# Substitutions in a minibinder against an AbrB/MazE/SpoVT family protein

The starting design was a helical minibinder of 68 residues, set against an AbrB/MazE/SpoVT family DNA-binding domain-containing protein from Oscillibacter. All structures here were modelled, and every effect on binding was computed from those models rather than measured.

Target: MSMRRRISPEGRINIGNDARGEPLAGKVSISGSVHGILISPYQLGDEARPDCKVTVWESGQRLVLPLQFRQKAGLIAGDTVDVLFREDGGILLVKATNICALCGEQTEDMLEMPNGRLVCPRCRRILCADEP

Starting design: QENLVEQFRKKMLSEGGLSRSSFKKMAKSFSKEMEKKGVDPDDVYEFKDIYEDGMMLYSLHEAAKKKQ

Co-folded model of the target and the binder:
């Protein structure tokens, strides 16, 4: 089952300790590209690299995603990302599309609301069905 | 453990025949529970977005019914 998470207004993301895993407990290296944001296990010397930012991901805490990488990846507050787990223990965050604003499911035939967010047919039926 | 936002989504999806009034009552109940439990501010913000989006959908639905 795929994991999806929403980016907070402050640019944070909640992955949870169990899903994060041991390689990302403590220091992590965060980098970005047009394709997404990569959270990697810390490697000695990463602090000196200009293409990443080292931070401490404490137990029970949300991870702050640096603005420079969010901007490069086209991610803004309220966007949903797919959380892809890599073999090295790293995490790749990729912007998810066609996500229902109400249920969070990825689906087709969406209604676009005036605020630009999408609502799936199921949520439309559930919320707007006439009662018998 | 499911957070309150996910619990609200599940309850919303499990009910048939929702209305603006019942959706609003359900949202108010979860809002009070969130305040009582001291949940993460980011979850409160996500919940408010869901509520605003639901209310917007009801307004669109009501407007569409008047055109029929």
């Amino acid at each position: 089952m795929s994991m999806r998470r929403r980016i907070s207004p402050e640019g944070r993301i909640n992955i949870g300790n169990d899903a994060r895993g041991e390689p990302l407990a403590g220091k992590v290296s965060i980098s970005g590209s047009v394709h997404g944001i990569l959270i990697s296990p810390y490697q000695l010397g990463d602090e000196a690299r200009p293409d990443c930012k080292v931070t401490v991901w404490e137990s029970g805490q949300r991870l702050v995603l640096p603005l420079q990488f969010r901007q490069k990846a086209g991610l803004i507050a309220g966007d949903t990302v797919d959380v892809l787990f890599r073999e090295d223990g790293g995490i790749l965050l990729v912007k998810a599309t066609n996500i229902c604003a109400l249920c969070g499911e990825q689906t087709e035939d969406m209604l676009e609301m005036p605020n630009g967010r999408l609502v799936c047919p199921r949520c439309r039926r559930i919320l707007c069905a006439d009662e018998p | 453990q499911e957070n309150l936002v996910e619990q609200f989504r599940k309850k919303m999806l499990s009910e048939g025949g929702l209305s603006r009034s019942s959706f609003k009552k359900m949202a108010k109940s979860f809002s009070k529970e969130m305040e009582k439990k001291g949940v993460d501010p980011d979850d409160v913000y996500e919940f408010k977005d869901i509520y605003e989006d639901g209310m917007m959908l009801y307004s669109l639905h009501e407007a569409a019914k008047k055109k029929q």

The binder's first helix and the following loop lay against target Leu102, Cys103, Ile126 and Leu127. Its third helix ran from target Arg6 and Pro9, past Met113 and Arg117, to Cys128 and Asp130. Each variant was compared with the parent sequence, the best design up to that point.

## Leucine 57 to phenylalanine

Binder Leu57, in the third helix, touched target Arg124, Leu127 and Cys128. Phenylalanine gave a large predicted loss, and the parent stayed. The ring added contacts with target Leu102, Leu111 and Val119, while binder Leu18 lost its side-chain packing. This parent may have accommodated the extra bulk poorly.

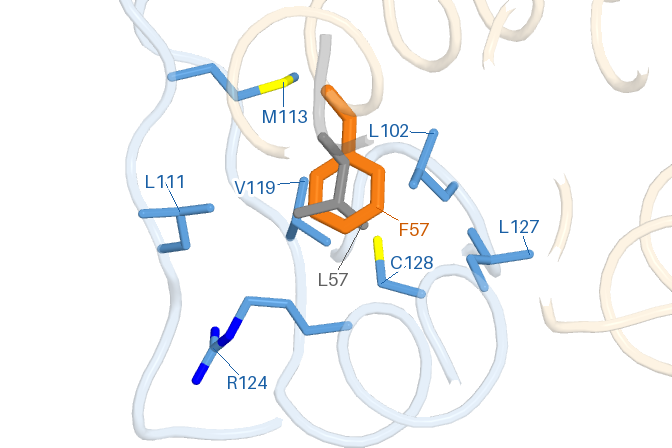
Leucine 57 to phenylalanine near target Leu111, Val119 and Leu127, with the old side chain gray, the new one orange and target residues blue. In every panel, a dashed line is a polar contact in that particular model; the text follows the consensus of the predictions, so the two can differ.

## Aspartate 53 to glutamate

Binder Asp53, in the third helix, touched target Met113, hydrogen-bonded to Asn115 and formed a salt bridge with Arg117. Glutamate was predicted to weaken binding and was dropped. It kept both polar interactions but moved from Met113 toward Ala101 and Leu102, perhaps pushing its charge into less polar surroundings.

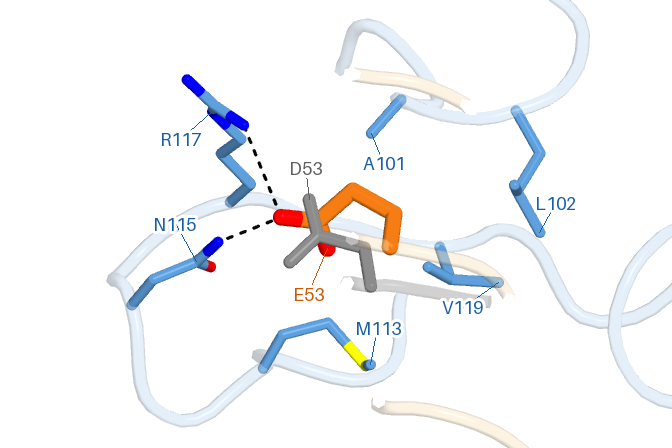
Aspartate 53 to glutamate near target Leu102, Asn115 and Arg117.

## Methionine 12 to leucine and tyrosine 45 to tryptophan

Binder Met12, in the first helix, touched target Leu102 and Leu127, while Tyr45, in the third, rested on Pro9. Together the substitutions were expected to enhance affinity, and this variant became the parent. Leu12 retained only Leu102, whereas Trp45 spread across target Arg6 through Pro9. The broader ring plausibly buried more surface, although this variant alone could not apportion credit.

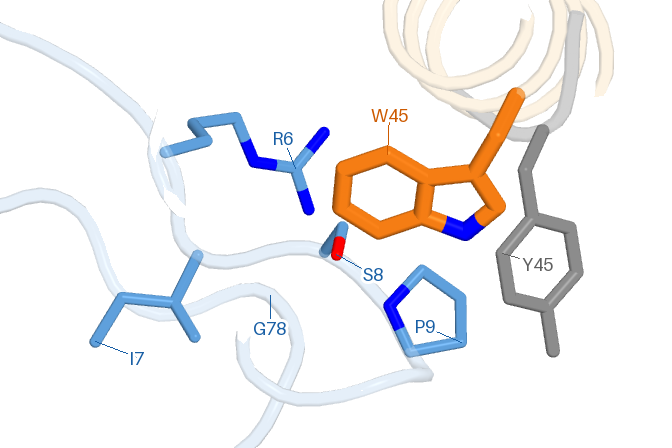
Tyrosine 45 to tryptophan near target Arg6, Ile7, Ser8 and Pro9.

## Aspartate 53 to asparagine

In the new parent, binder Asp53 touched target Ala101 and Met113 and still paired with Asn115 and Arg117. Asparagine brought a predicted gain and was carried forward. The salt bridge disappeared, but the Asn115 hydrogen bond remained. A neutral amide of similar size probably cost less to shield from water.

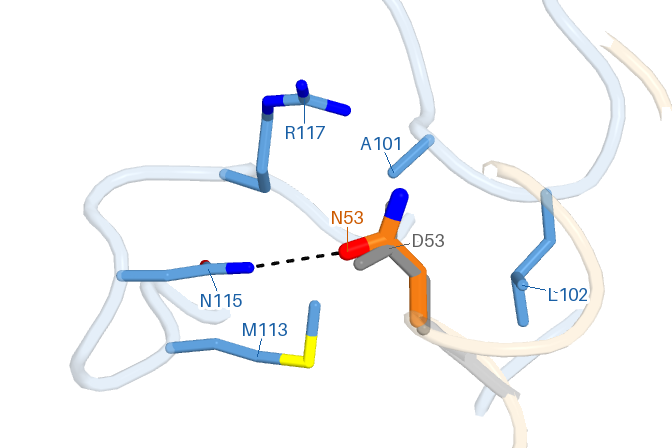
Aspartate 53 to asparagine near target Met113, Asn115 and Arg117.

## Glycine 17 to serine

Binder Gly17, in the loop after the first helix, only grazed target Ile126 and Ala129. Serine was predicted to be harmless but was not kept. It remained just as peripheral, apparently finding no partner for its hydroxyl.

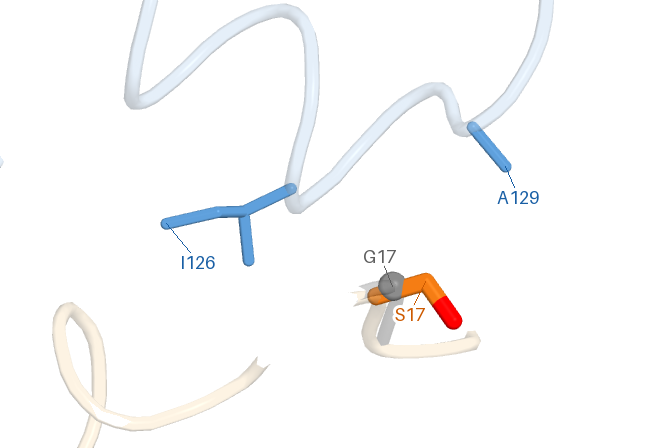
Glycine 17 to serine near target Ile126 and Ala129.

## Glycine 16 to glutamate

Binder Gly16, in the same loop, also skimmed target Ile126 and Ala129. Predicted affinity was about the same with glutamate, so the parent stood. The acid brushed target Arg125 without forming a salt bridge, and probably stayed largely in solvent.

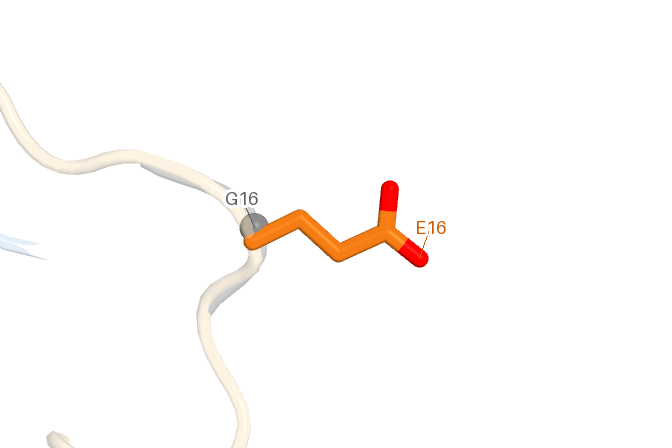
Glycine 16 to glutamate, with no target residue close enough to be drawn.

## Leucine 13 to alanine

Binder Leu13, in the first helix, lay against target Cys103 and Arg122, with a backbone hydrogen bond to the latter. Alanine made little predicted difference and was not adopted. The packing went while that bond survived, suggesting that the side chain contributed little.

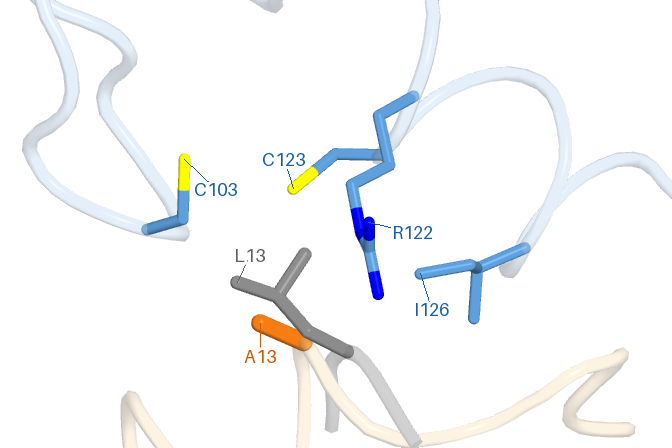
Leucine 13 to alanine near target Cys103 and Arg122.

## Arginine 9 to proline and asparagine 53 to glutamine

Binder Arg9, in the first helix, touched target Cys103 and hydrogen-bonded to the Leu102 backbone, while Asn53 sat among Ala101, Met113, Asn115 and Arg117. Predicted affinity was much lower, and the pair was discarded. Gln53 kept the same partners, but Pro9 lost the hydrogen bond. Proline may have distorted the helix, though glutamine's extra length could also have mattered.

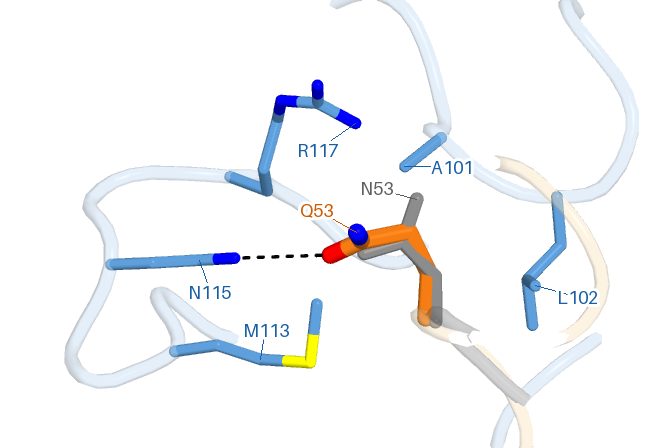
Asparagine 53 to glutamine near target Met113, Asn115 and Arg117.

## Leucine 13 to valine and tyrosine 58 to arginine

Binder Leu13 contacted target Cys103 and Arg122, and Tyr58, in the third helix, leaned on Leu127. The pair was predicted to be neutral and was set aside. Val13 lost Cys103, while Arg58 hydrogen-bonded to the backbone of target Leu127 and Ala129. New polar contacts may simply have offset lost packing.

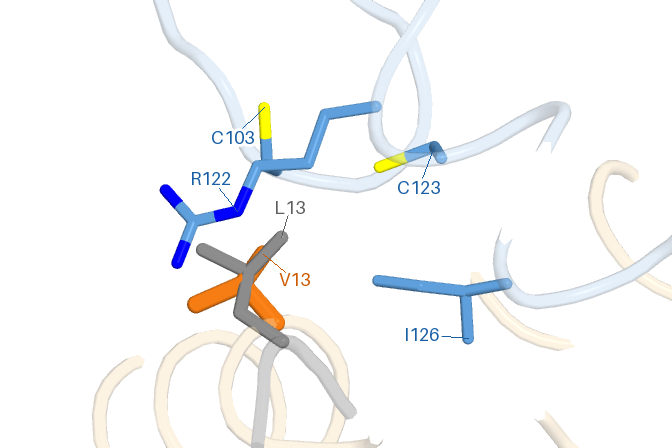
Leucine 13 to valine near target Cys103 and Arg122.

## Leucine 18 to isoleucine

Binder Leu18, in the loop, shared a backbone hydrogen bond with target Ile126. Isoleucine left predicted binding essentially unchanged and was not retained. It preserved the bond and added contact with Ile126 and Leu127, so the backbone pairing may have mattered more than side-chain shape.

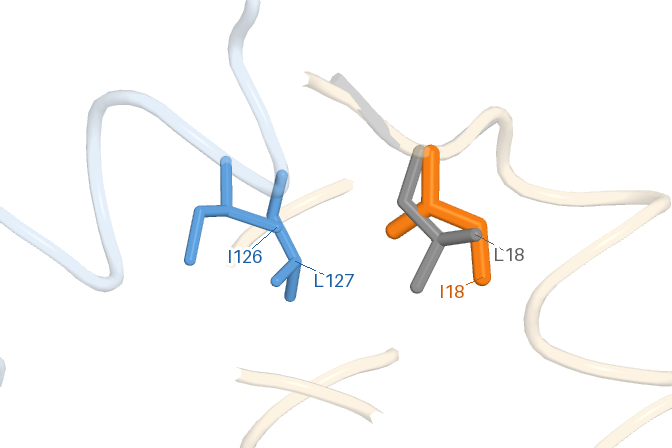
Leucine 18 to isoleucine near target Ile126 and Leu127.

## Aspartate 40 to tyrosine and glutamate 46 to glutamine

Binder Asp40, just before the third helix, formed a salt bridge with target Arg62, and Glu46, within that helix, touched Arg6. These substitutions were expected to reduce affinity sharply and were rejected. Both new residues still touched their arginines, but the Arg62 bridge vanished, as did one between binder Asp42 and target Arg12. Removing acids from this basic surface was the likely cause.

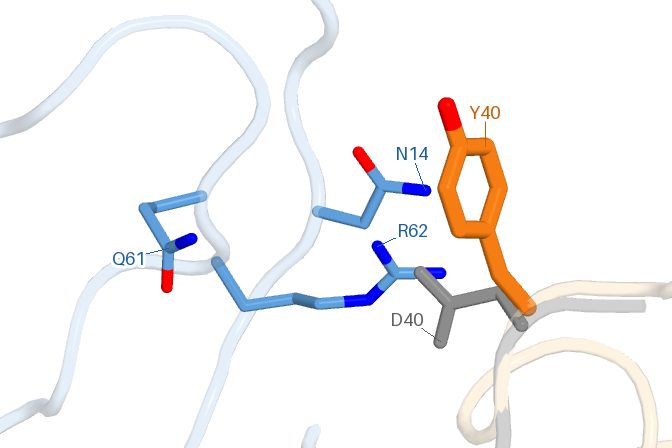
Aspartate 40 to tyrosine near target Asn14, Gln61 and Arg62.

## Leucine 57 to phenylalanine in the later parent

Binder Leu57 now touched target Leu127 and Cys128. This time phenylalanine was predicted to be harmless, though the parent was kept. The ring again reached target Leu111 and Val119, but not Leu102. Its cost evidently depended on the surrounding sequence, and the added contacts brought no predicted benefit in either setting.

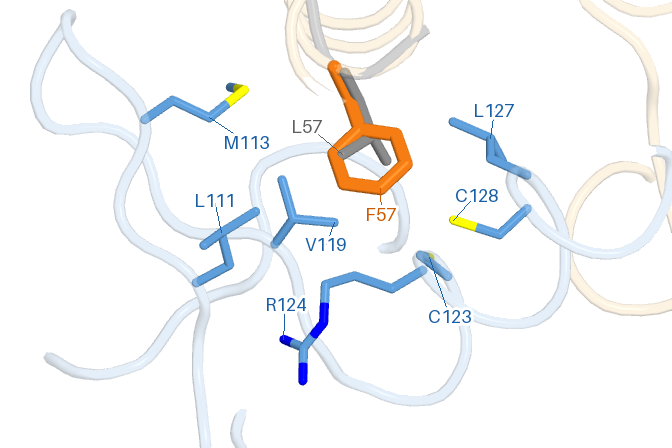
Leucine 57 to phenylalanine near target Leu111, Val119 and Cys128.

## Tryptophan 45 to tyrosine

Binder Trp45 covered target Arg6, Ser8, Pro9 and Gly78. Restoring tyrosine was predicted to be harmful, so tryptophan stayed. The smaller ring reached only Pro9. This isolated reversal supported a contribution from tryptophan to the earlier paired gain, probably through wider coverage.

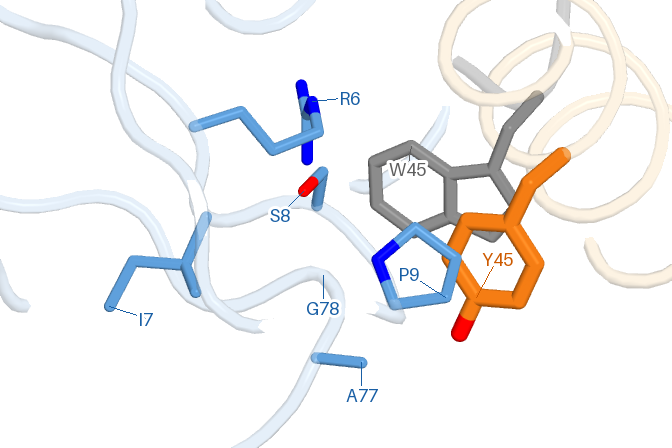
Tryptophan 45 to tyrosine near target Arg6, Ser8, Pro9 and Gly78.

## Leucine 12 to glutamate and glutamate 15 to methionine

Binder Leu12 touched target Leu102, and Glu15, in the loop, lay at the fringe of Ile126. A large predicted loss followed, leaving the parent in place. Neither new residue held a lasting contact, and binder Leu18 lost its backbone bond to Ile126. A charge facing this hydrophobic patch may have loosened the region, but the substitutions were not separated.

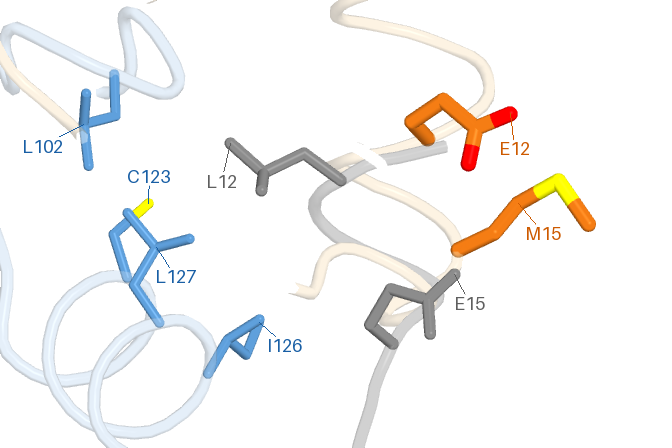
Leucine 12 to glutamate and glutamate 15 to methionine near target Leu102, Ile126 and Leu127.

## Arginine 9 to histidine and glutamate 46 to lysine

Binder Arg9 contacted target Leu102 and Cys103, and Glu46 lay against Arg6. The combination was predicted to weaken binding greatly and was dropped. His9 preserved the hydrogen bond to the Leu102 backbone, while Lys46 put a positive charge beside Arg6. Repulsion was a plausible explanation, though histidine could have shared the cost.

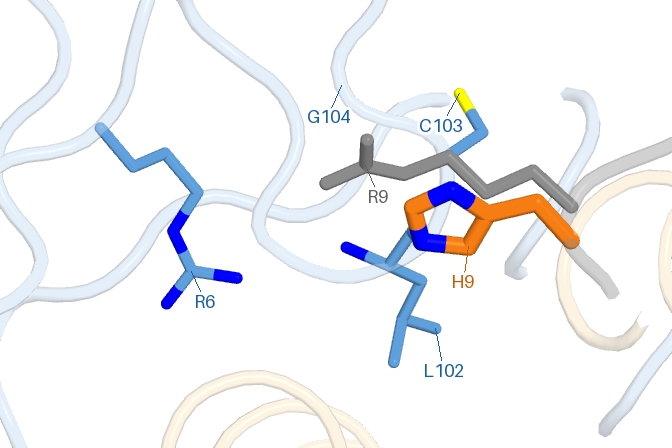
Arginine 9 to histidine near target Arg6, Leu102 and Cys103.

## Leucine 12 to isoleucine

Binder Leu12 rested against target Leu102. With isoleucine, predicted affinity held level and the parent remained. The new side chain merely brushed Ile126 and Leu127, suggesting that nonpolar character mattered more here than the particular contact.

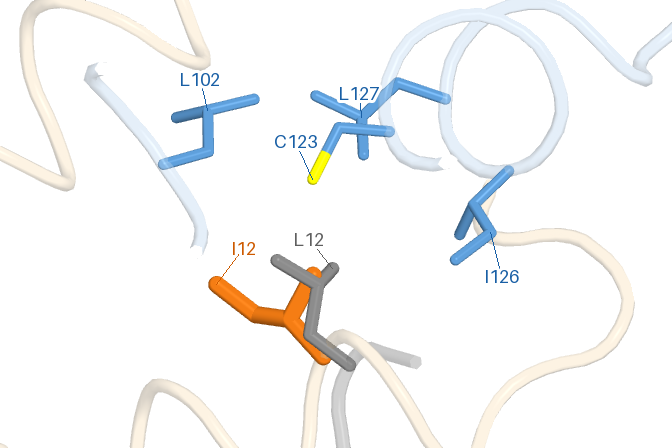
Leucine 12 to isoleucine near target Leu102, Ile126 and Leu127.

## Glycine 54 to alanine

Binder Gly54, in the third helix, made only slight contact with target Leu102 and Leu127. Alanine gave no appreciable predicted change and was not carried forward. Its methyl group apparently fitted without adding useful packing.

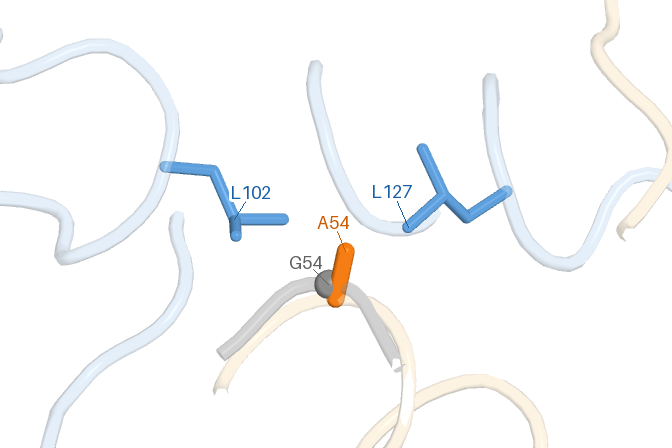
Glycine 54 to alanine near target Leu102 and Leu127.

## The final design and what the target favors

The best design carried methionine 12 to leucine, tyrosine 45 to tryptophan and aspartate 53 to asparagine. Its predicted affinity was much higher than that of the starting design, and its interface was modelled with confidence.

Final design: QENLVEQFRKKLLSEGGLSRSSFKKMAKSFSKEMEKKGVDPDDVWEFKDIYENGMMLYSLHEAAKKKQ

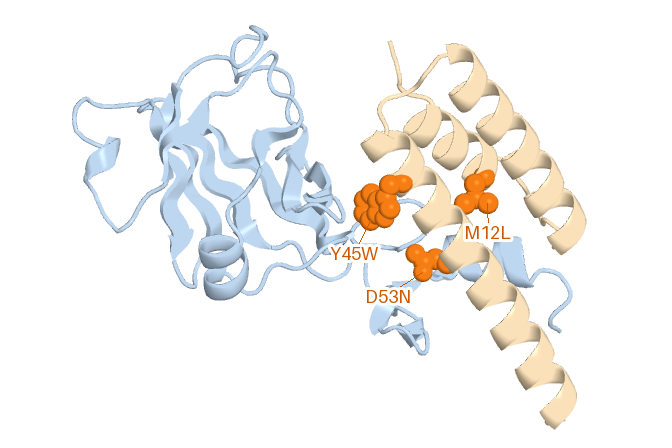
The final complex, with the target pale blue, the binder pale orange and side chains that differ from the start as orange spheres.

The predictions most clearly favored tryptophan at binder position 45, covering the target's Arg6 to Pro9 stretch, and a short neutral amide at 53, hydrogen-bonded to target Asn115. They also supported acids at binder positions 40 and 46, facing target Arg62 and Arg6, a nonpolar residue at 12, and arginine at 9, although the losses behind these preferences came from paired substitutions. Binder Asp42, Asp49 and Lys65 supplied further salt bridges, and Met56 and Leu60 covered target Met113, but none was varied.

Binder positions 13, 16, 17, 18, 54 and 58 tolerated the replacements tried, and leucine was the safer choice at 57. The predictions argued against glutamate at 53 and, less directly, against proline in the first helix, charge facing the target's Leu102 and Leu127 patch, and removing or reversing the acids opposite its arginines.